Target, a DUF7344 domain-containing protein from Halopelagius: MAVTENRTLPSEDLDEQLALLANDQRRAIVEILAEENRSHHVHLLAGWTAAEERGVPLDALPEQAVERMEVKLHHHHLPKLDEAGIVEYDAEENRAAPGPEMATARRLIESVRSARMN

Starting binder, a 120-residue nanobody (VHH) numbered sequentially: DVQLVESGGGLVQPGGSLRLSCAASGDDVIFLALGWYRQAPGKQRELVATIRILGGINYADSVKGRFTISRDNAKNTVYLQMNSLRPEDTAVYYCNAVVLTLSLKVLSYWGQGTLVTVSS

Structure prediction before any mutation:
């Protein structure tokens, strides 16, 4: 089952996931995909991520901010997350969905968030 | 093309419980918030509970401690568990969704409503 792993993750893989999730934009992408557990159009993910980064309402985003974020998602963030198995990026359909390592990535994000709340 | 389908309404005695469900669907949207509102005869529609996609839950004061909102992300379904029901909870309950569309507009959608009657 993609959500449940039957093997121990090597510490090198954990370090790689932590490094990927150190980026605020990639964390936002992972969080929304983990919560809305289905395929999403990259344009929507870019709008969400840009709004979260700026701390503004979604309908107040400049078009350029969304466009720049979409470029980063297509060329940088989604390929990296796909390579790590955290998302499944379909560049031809312009969509991304949770990948088999999403459960692990979500746990890492939640662990950091819990530590900060205390 | 956003659809909200409510279910779970009915007739229940005071002190009883009901669980409302709202199945949310829509292509190429992000559901930013899901929630429940209610409207009793002759009254304005009022907030009951909301749950935001990554954020907090909010309840009307009149239902705190009795009602619980929750979300099943796998089914994209929101629930309202209503316990310790009172006659003043009698109303048509409406599911509400706040969505982000592909045009990056924030729009609000409403279900058809489900009737809850609390009566002996």
């Amino acid at each position: 089952m993609a959500v449940t792993e039957n093997r121990t993750l090597p510490s090198e893989d954990l370090d790689e996931q932590l490094a990927l999730l150190a980026n605020d934009q990639r964390r936002a992408i992972v969080e929304i995909l983990a919560e809305e557990n289905r395929s999403h159009h990259v344009h929507l993910l870019a709008g969400w991520t840009a709004a979260e980064e700026r701390g503004v309402p979604l309908d107040a985003l400049p078009e350029q901010a969304v466009e720049r974020m979409e470029v980063k998602l297509h060329h940088h963030h989604l390929p990296k997350l796909d390579e790590a198995g955290i998302v499944e990026y379909d560049a031809e359909e312009n969509r991304a969905a949770p990948g088999p390592e999403m459960a692990t990535a979500r746990r890492l994000i939640e662990s950091v968030r819990s530590a900060r709340m205390n | 093309d956003v659809q909200l389908v409510e279910s779970g309404g009915g007739l229940v005695q005071p002190g009883g419980s009901l669980r409302l469900s709202c199945a949310a669907s829509g292509d190429d949207v992000i559901f930013l918030a899901l929630g429940w509102y209610r409207q009793a005869p002759g009254k304005q529609r009022e907030l009951v509970a909301t749950i935001r996609i990554l954020g907090g839950i909010n309840y009307a004061d009149s239902v705190k401690g009795r009602f619980t909102i929750s979300r099943d992300n796998a089914k994209n379904t929101v629930y309202l568990q209503m316990n310790s029901l009172r006659p003043e909870d009698t109303a048509v309950y409406y599911c509400n969704a706040v969505v982000l569309t592909l045009s990056l507009k924030v729009l609000s959608y409403w279900g058809q409503g489900t009737l809850v009657t609390v009566s002996s």

The site on the target combines an acidic helical patch (Glu31, Glu35, Glu36), a loop from Asn37 to His41, the strand residue Arg95, and a hydrophobic surface formed by Ile32, Leu44, Gly47, Trp48 and Leu58. The nanobody's CDR2 starts against the acidic patch, CDR3 lies around Leu44 and Leu58, and CDR1 reaches Ile32, Arg38 and Arg95. All structures and effects described here are model predictions, and none has been tested experimentally.

## Round 1

The binder receives G26E, I53K and L100W. Gly26 grazes the target's Arg38, Ile53 packs against Ile32, Glu35 and Glu36, and Leu100 rests on Leu44 and Leu58. Predicted binding is roughly flat, so the starting design remains the lead.

Lys53 forms salt bridges with both glutamates, and Trp100 adds contact with Gly47 and a hydrogen bond to the Leu44 backbone. However, the binder's Phe31 and Asn73 lose their hold on the acidic patch, which may cancel these gains.

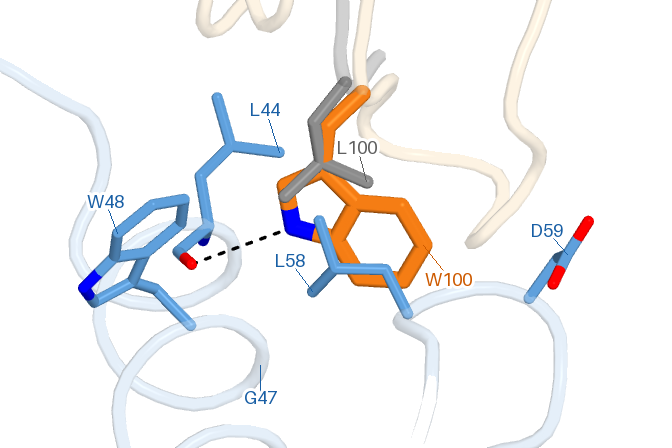
L100W beside target Leu44, Gly47 and Leu58, with the old side chain gray, the new one orange and target residues blue. Throughout, dashed lines are the polar contacts of just the one model drawn; a bond that most other predictions lack is treated as absent in the text.

## Round 2

V29P, F31Y and L104G alter a backbone hydrogen bond to the target's Arg38, a contact with Glu36, and packing against His43, Leu44, Gly47 and Val66, respectively. According to the structural model, they greatly decrease binding.

No reliable pose emerges. Proline cannot donate a backbone hydrogen bond and glycine has no side chain to pack, so either could contribute.

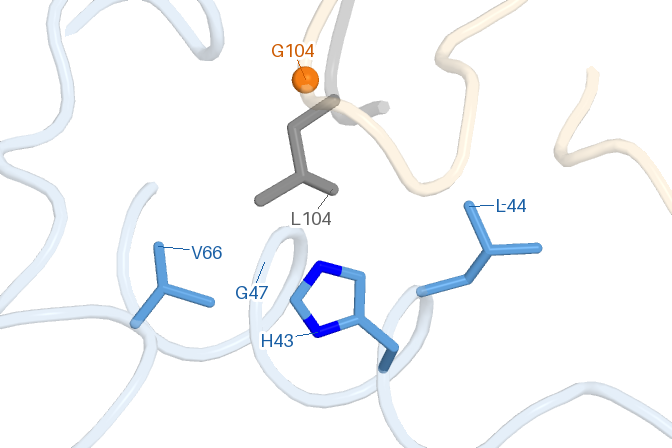
L104G laid onto the lead's pose, near target His43, Leu44, Gly47 and Val66.

## Round 3

The substitutions are F31M, R52V and L54F. Phe31 touches the target's Glu36, Arg52 has no steady partner, and Leu54 lies against Glu31, Glu35 and Trp48. Predicted affinity increases, and this variant becomes the current lead.

Phe54 keeps those neighbours, adds Ile32 and makes a backbone hydrogen bond to Glu35, while Met31 makes one to Glu36. Val52 stays off the target. The aromatic ring plausibly fills the space by Ile32 and Trp48 better than leucine, although its share of the gain is not isolated.

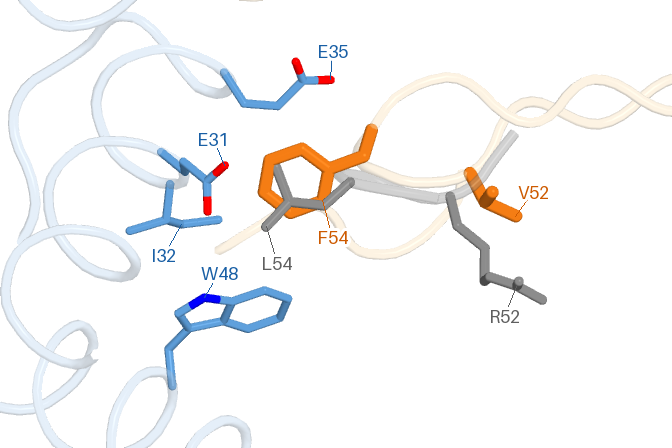
L54F and R52V with target Glu31, Ile32, Glu35 and Trp48.

## Round 4

L100Y, L104Y and S108N all fall in CDR3. Leu100 covers the target's Leu44 and Leu58, Leu104 spans His43, Leu44, Gly47 and Val66, and Ser108 has no steady contact. Modelled binding goes up, and all three are carried forward.

Tyr100 extends onto Gly47, whose lack of a side chain probably leaves room for a ring. Tyr104 lies on His43, Glu63 and Val66, and Asn108 remains free. The binder's Asp28 also gains hydrogen bonds to His40 and the His41 backbone, so part of the benefit may arise in CDR1.

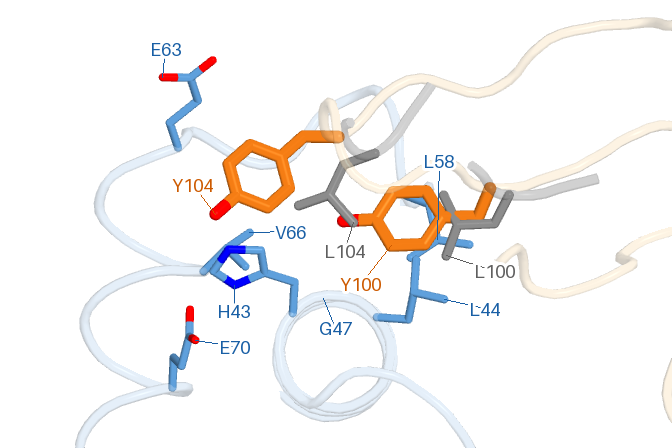
L104Y and L100Y among target His43, Leu44, Gly47, Leu58, Glu63 and Val66.

## Round 5

This round combines D28F, I53Y and Y100D. Asp28 bonds to the target's His40, His41 and Arg95, Ile53 packs against Ile32, Glu35 and Trp48, and Tyr100 covers Leu44, Gly47 and Leu58. In the model, binding decreases sharply.

The variant cannot be placed with confidence. Phenylalanine cannot reproduce the polar bonds of Asp28, and Asp100 would bring a charge onto a hydrophobic surface, both likely costs.

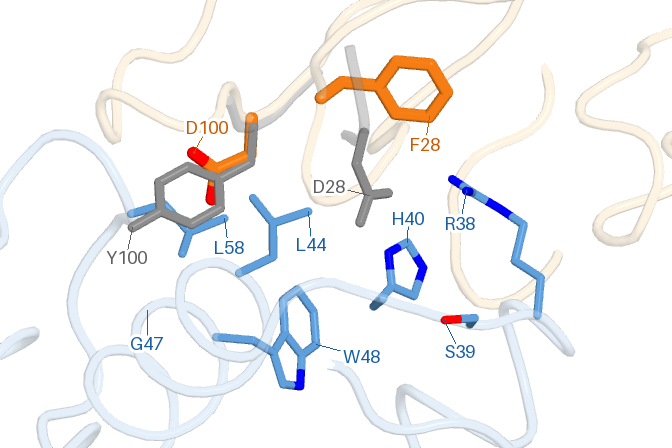
D28F and Y100D superimposed on the lead's pose, near target His40, Leu44, Gly47 and Leu58.

## Round 6

D28L, V29H and G55N replace the binder's link to the target's His40, His41 and Arg95, its backbone partner for Arg38, and a glycine skimming Glu35. Computed affinity falls far below that of the current lead.

The pose is unresolved. Leucine resembles aspartate in shape but has no carboxylate, so the missing polar bonds are a reasonable suspect.

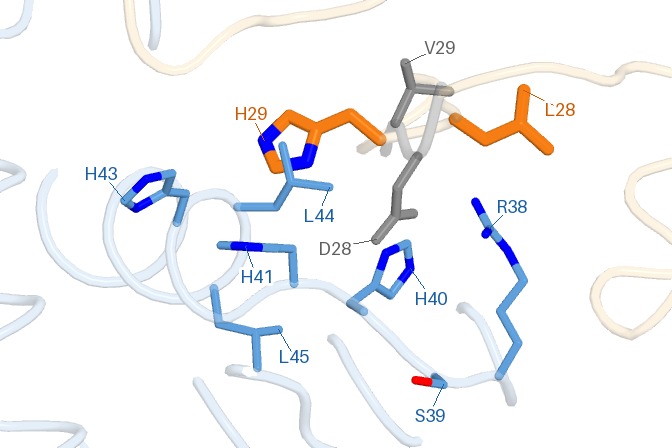
D28L and V29H laid onto the lead's pose, beside target Arg38, His40 and His41.

## Round 7

The binder takes I30W, L102F and Y104D. Ile30 nestles against the target's Ile32 and Leu44, Leu102 against His41, His43 and Leu44, and Tyr104 against His43, Glu63 and Val66. Predicted binding is far down.

No dependable pose is found. The new rings may fit poorly where aliphatic side chains sat, and Asp104 could repel Glu63.

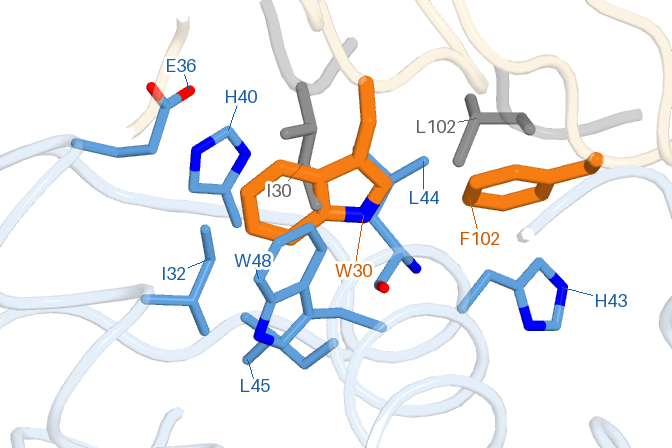
I30W and L102F overlaid on the lead's pose, near target Ile32, His43 and Leu44.

## Round 8

D28K, I30M and Y104S change the salt bridge to the target's Arg95, the packing on Ile32 and Leu44, and the ring lying on His43, Glu63 and Val66. According to the model, they reduce binding severely.

The binder's position becomes uncertain. Lys28 would put a positive charge near Arg95, the most evident liability of the three.

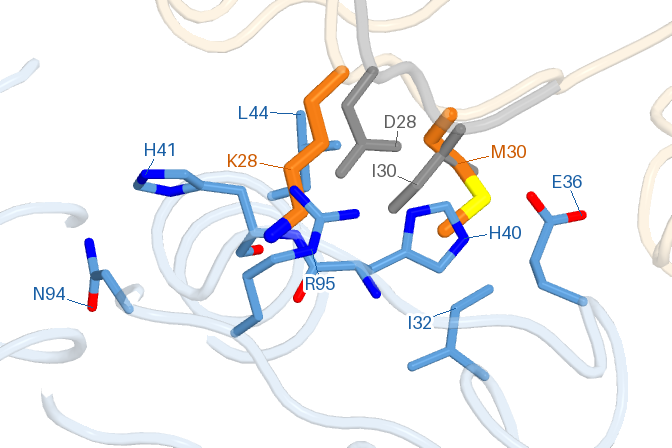
I30M and D28K on the lead's pose, with target Ile32, His40, Leu44 and Arg95.

## Round 9

The substitutions are V29S, Y100I and L102H. Val29 bonds through its backbone to the target's Arg38, while Tyr100 and Leu102 flank Leu44, also touching Gly47 and His43, respectively. Expected affinity is greatly decreased.

There is no trustworthy pose to inspect. A shorter side chain at 100 and a more polar one at 102 might together weaken packing around Leu44.

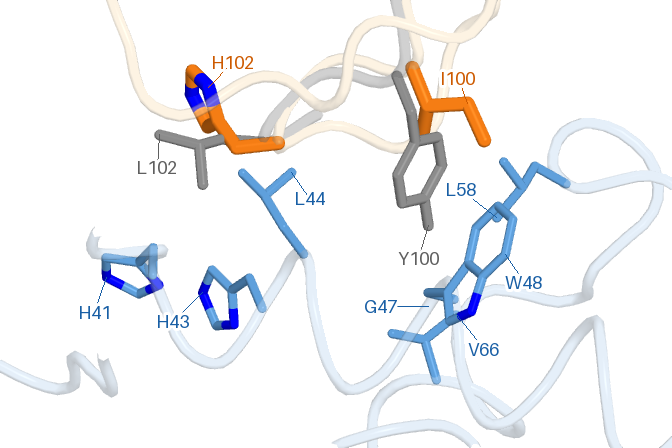
Y100I and L102H laid onto the lead's pose, around target His43, Leu44, Gly47 and Leu58.

## Round 10

V98I, Y104T and L107V modify CDR3. Of the old residues, only Tyr104 steadily touches the target, at His43, Glu63 and Val66. Predicted binding goes up, making this variant the current lead.

Thr104 retains only His43, and Ile98 and Val107 form no lasting contacts. The interface does not explain the gain. All three new residues are β-branched and may favor a suitable loop conformation, but this is conjecture.

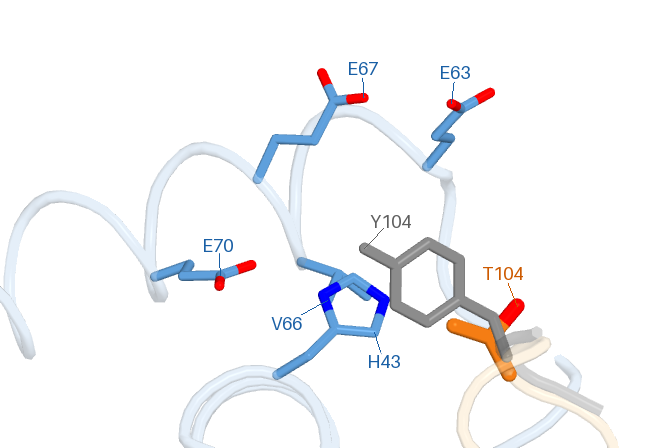
Y104T near target His43, Glu63 and Val66.

## Round 11

The binder receives M31F, I53L and L102S. Met31 has a backbone hydrogen bond to the target's Glu36, Ile53 touches Ile32, Glu35 and Trp48, and Leu102 packs on His41, His43 and Leu44. The model predicts a large decrease in binding.

Leu53 keeps its neighbours and adds Glu36, but Phe31 trades the hydrogen bond for contact with Arg38, and Ser102 only brushes His43 and Leu44. The binder's Asp28 also loses its bonds to His40 and His41, suggesting a general loosening around the histidines.

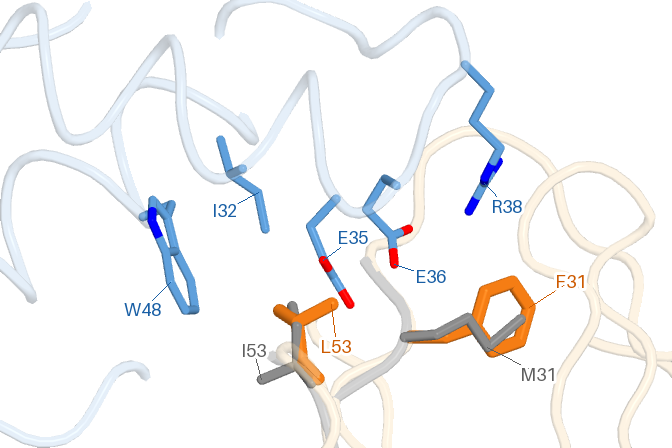
I53L and M31F with target Ile32, Glu35, Glu36, Arg38 and Trp48.

## Round 12

V29I, I30Y and Y100N affect the backbone link to the target's Arg38, the packing on Ile32 and Leu44, and the cover over Leu44, Gly47 and Leu58. Modelled affinity drops far below that of the current lead.

No convincing pose results. Tyr30 may crowd its site, while the small, polar Asn100 would cover little hydrophobic surface.

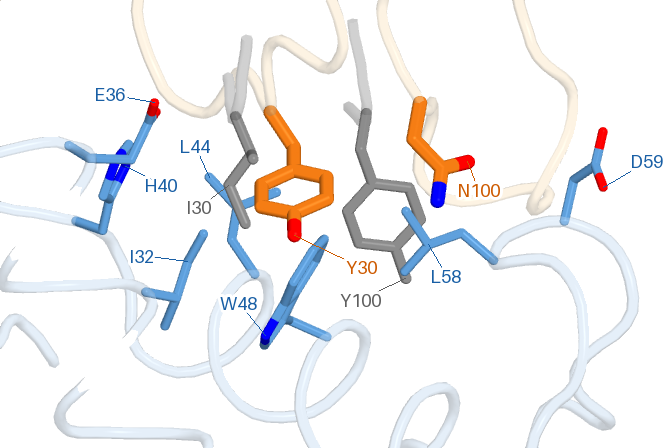
Y100N and I30Y superimposed on the lead's pose, near target Ile32, Leu44 and Leu58.

## Round 13

This round introduces I98V, Y100L and V106I. Ile98 has no steady partner, Tyr100 lies on the target's Leu44, Gly47 and Leu58, and Val106 touches Asp59. Predicted binding is sharply down.

Leu100 no longer reaches Gly47, and Ile106 only grazes Leu58 and Asp59. The binder's Asp28 loses the histidine bonds that first appeared alongside Tyr100, hinting that CDR3 packing helps to seat CDR1.

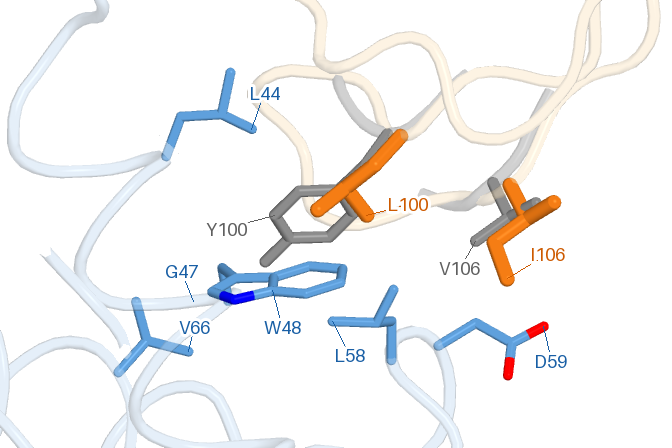
Y100L and V106I beside target Leu44, Gly47, Leu58 and Asp59.

## Round 14

F54L, Y100L and T104L restore three starting leucines. Phe54 contacts the target's Glu31, Ile32, Glu35 and Trp48, Tyr100 contacts Leu44, Gly47 and Leu58, and Thr104 contacts His43. According to the model, binding decreases greatly.

Leu54 keeps only Glu35 and Trp48, without the backbone hydrogen bond, and Leu100 gives up Gly47. Leu104 adds Leu44, Gly47 and Val66, yet this apparently cannot make up for the two lost rings.

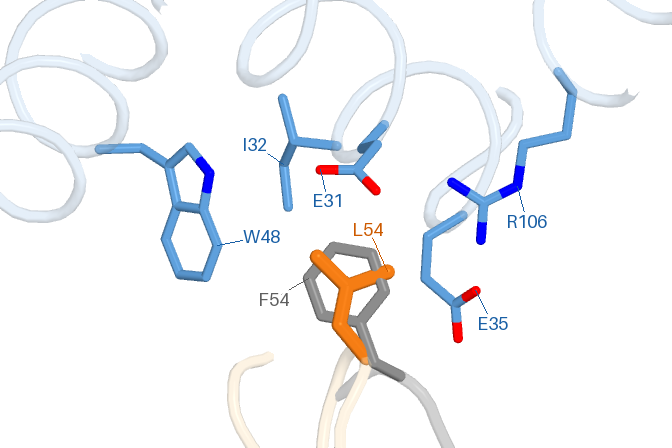
F54L with target Glu31, Ile32, Glu35 and Trp48.

## Round 15

The substitutions are D28N, Y100D and V106N. Asp28 engages the target's His40, His41, Leu44 and Arg95, Tyr100 covers Leu44, Gly47 and Leu58, and Val106 meets Asp59. Computed affinity is much reduced.

The model settles on no clear pose. Asparagine could preserve hydrogen bonds at 28 but not the salt bridge, although the charge of Asp100 may matter as much.

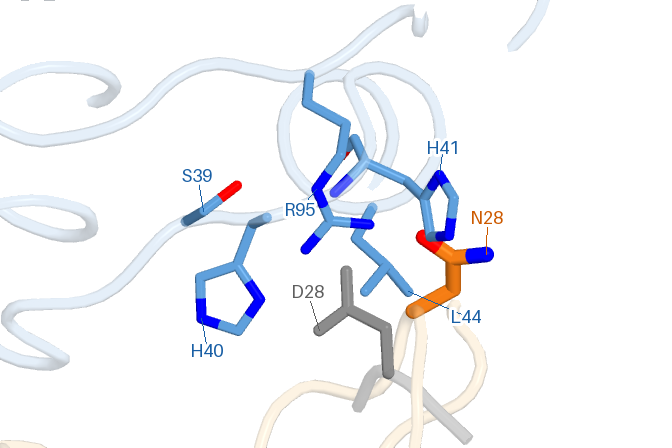
D28N laid onto the lead's pose, near target His40, His41 and Arg95.

## Round 16

I30G, F54L and L102V shrink the binder side chains that pack against the target's Ile32 and Leu44, against Ile32, Trp48 and two glutamates, and against His41, His43 and Leu44. Predicted binding falls steeply.

The pose is indeterminate, plausibly because hydrophobic contact is withdrawn from all three CDRs at once.

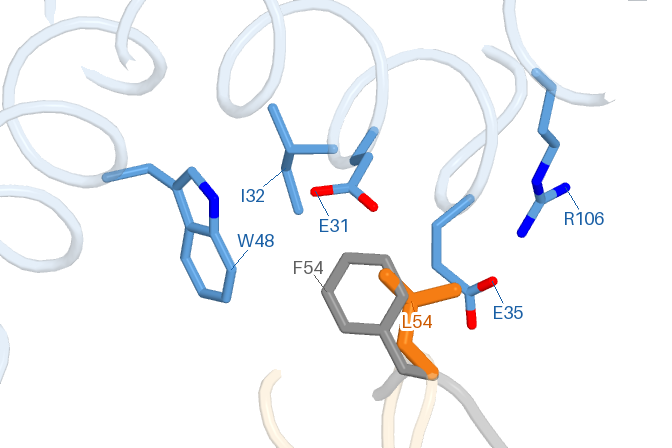
F54L overlaid on the lead's pose, beside target Glu31, Ile32, Glu35 and Trp48.

## Round 17

The binder takes I30V, F54H and L102I. Ile30 and Phe54 share the target's Ile32, Phe54 also meets Trp48, and Leu102 lies on His41, His43 and Leu44. In the structural model, binding decreases drastically.

Although the changes are fairly conservative, no reliable pose is obtained. Histidine is smaller and more polar than phenylalanine, and the aliphatic sites may be sensitive to length and branching.

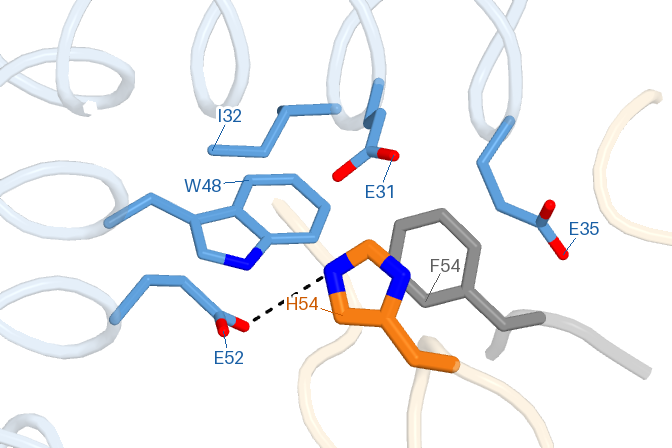
F54H with target Glu31, Ile32, Glu35 and Trp48.

## Round 18

This round combines I53V, F54L and L102V. Ile53 and Phe54 both pack against the target's Ile32, Glu35 and Trp48, and Leu102 against His41, His43 and Leu44. Predicted affinity is lower than that of the current lead.

Val53 retains only Trp48, Val102 only Leu44, and Leu54 loses Ile32 and the backbone hydrogen bond. Round 16 shares F54L and L102V but fares worse, suggesting that I30G costs more than I53V.

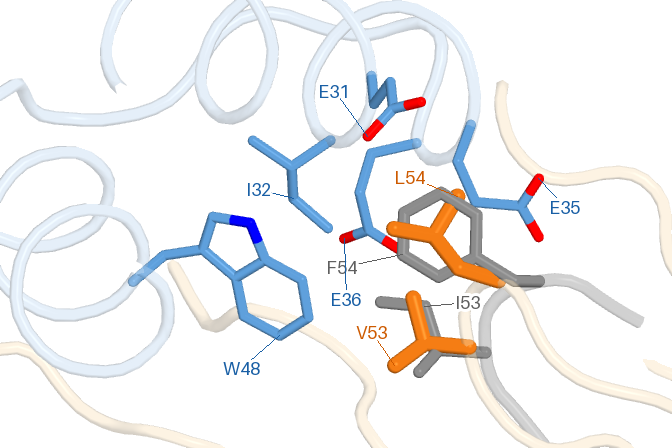
F54L and I53V near target Glu31, Ile32, Glu35 and Trp48.

## The resulting design

The best design is the lead from round 10, carrying F31M, R52V, L54F, V98I, L100Y, L104T, L107V and S108N. Its interface is modelled with confidence, and it is predicted to bind far better than the starting nanobody.

Final sequence: DVQLVESGGGLVQPGGSLRLSCAASGDDVIMLALGWYRQAPGKQRELVATIVIFGGINYADSVKGRFTISRDNAKNTVYLQMNSLRPEDTAVYYCNAIVYTLSTKVVNYWGQGTLVTVSS

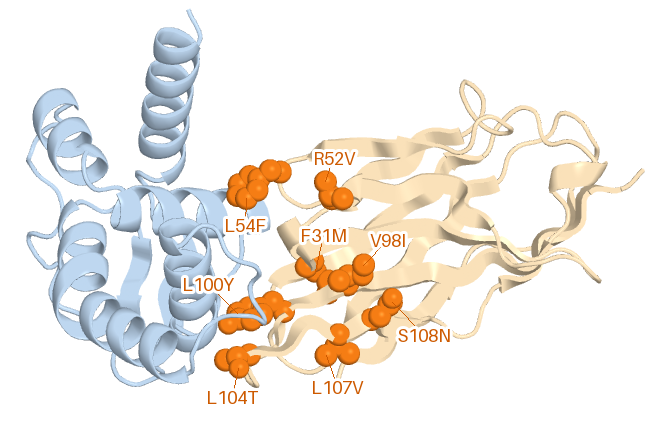
The whole final complex, with the target pale blue, the binder pale orange and side chains that differ from the start as orange spheres.

Because substitutions always came in groups, preferences at single positions remain inferences. The predictions favor two aromatic anchors on the binder: Phe54 against the target's Ile32 and Trp48, and Tyr100 across Leu44, Gly47 and Leu58. Around them, they favor the aliphatic Ile30, Ile53 and Leu102. Position 104 does not appear to need bulk, since threonine touching only His43 serves in the best design.

At the polar edge, the predictions favor Asp28 on the binder, pairing with the target's Arg95 and hydrogen bonding to His40 and His41. Val29 and Met31 supply backbone bonds to Arg38 and Glu36, supported by the framework's Arg71, Asn73 and Asn76 at those same target residues. Extra salt bridges from Lys53 came with no net gain.

The changes to avoid, on these predictions, are removing the negative charge at 28, replacing the rings at 54 and 100 with smaller or more polar side chains, and altering Val29, Ile30 or Leu102, where even close analogues appeared only in poorer designs.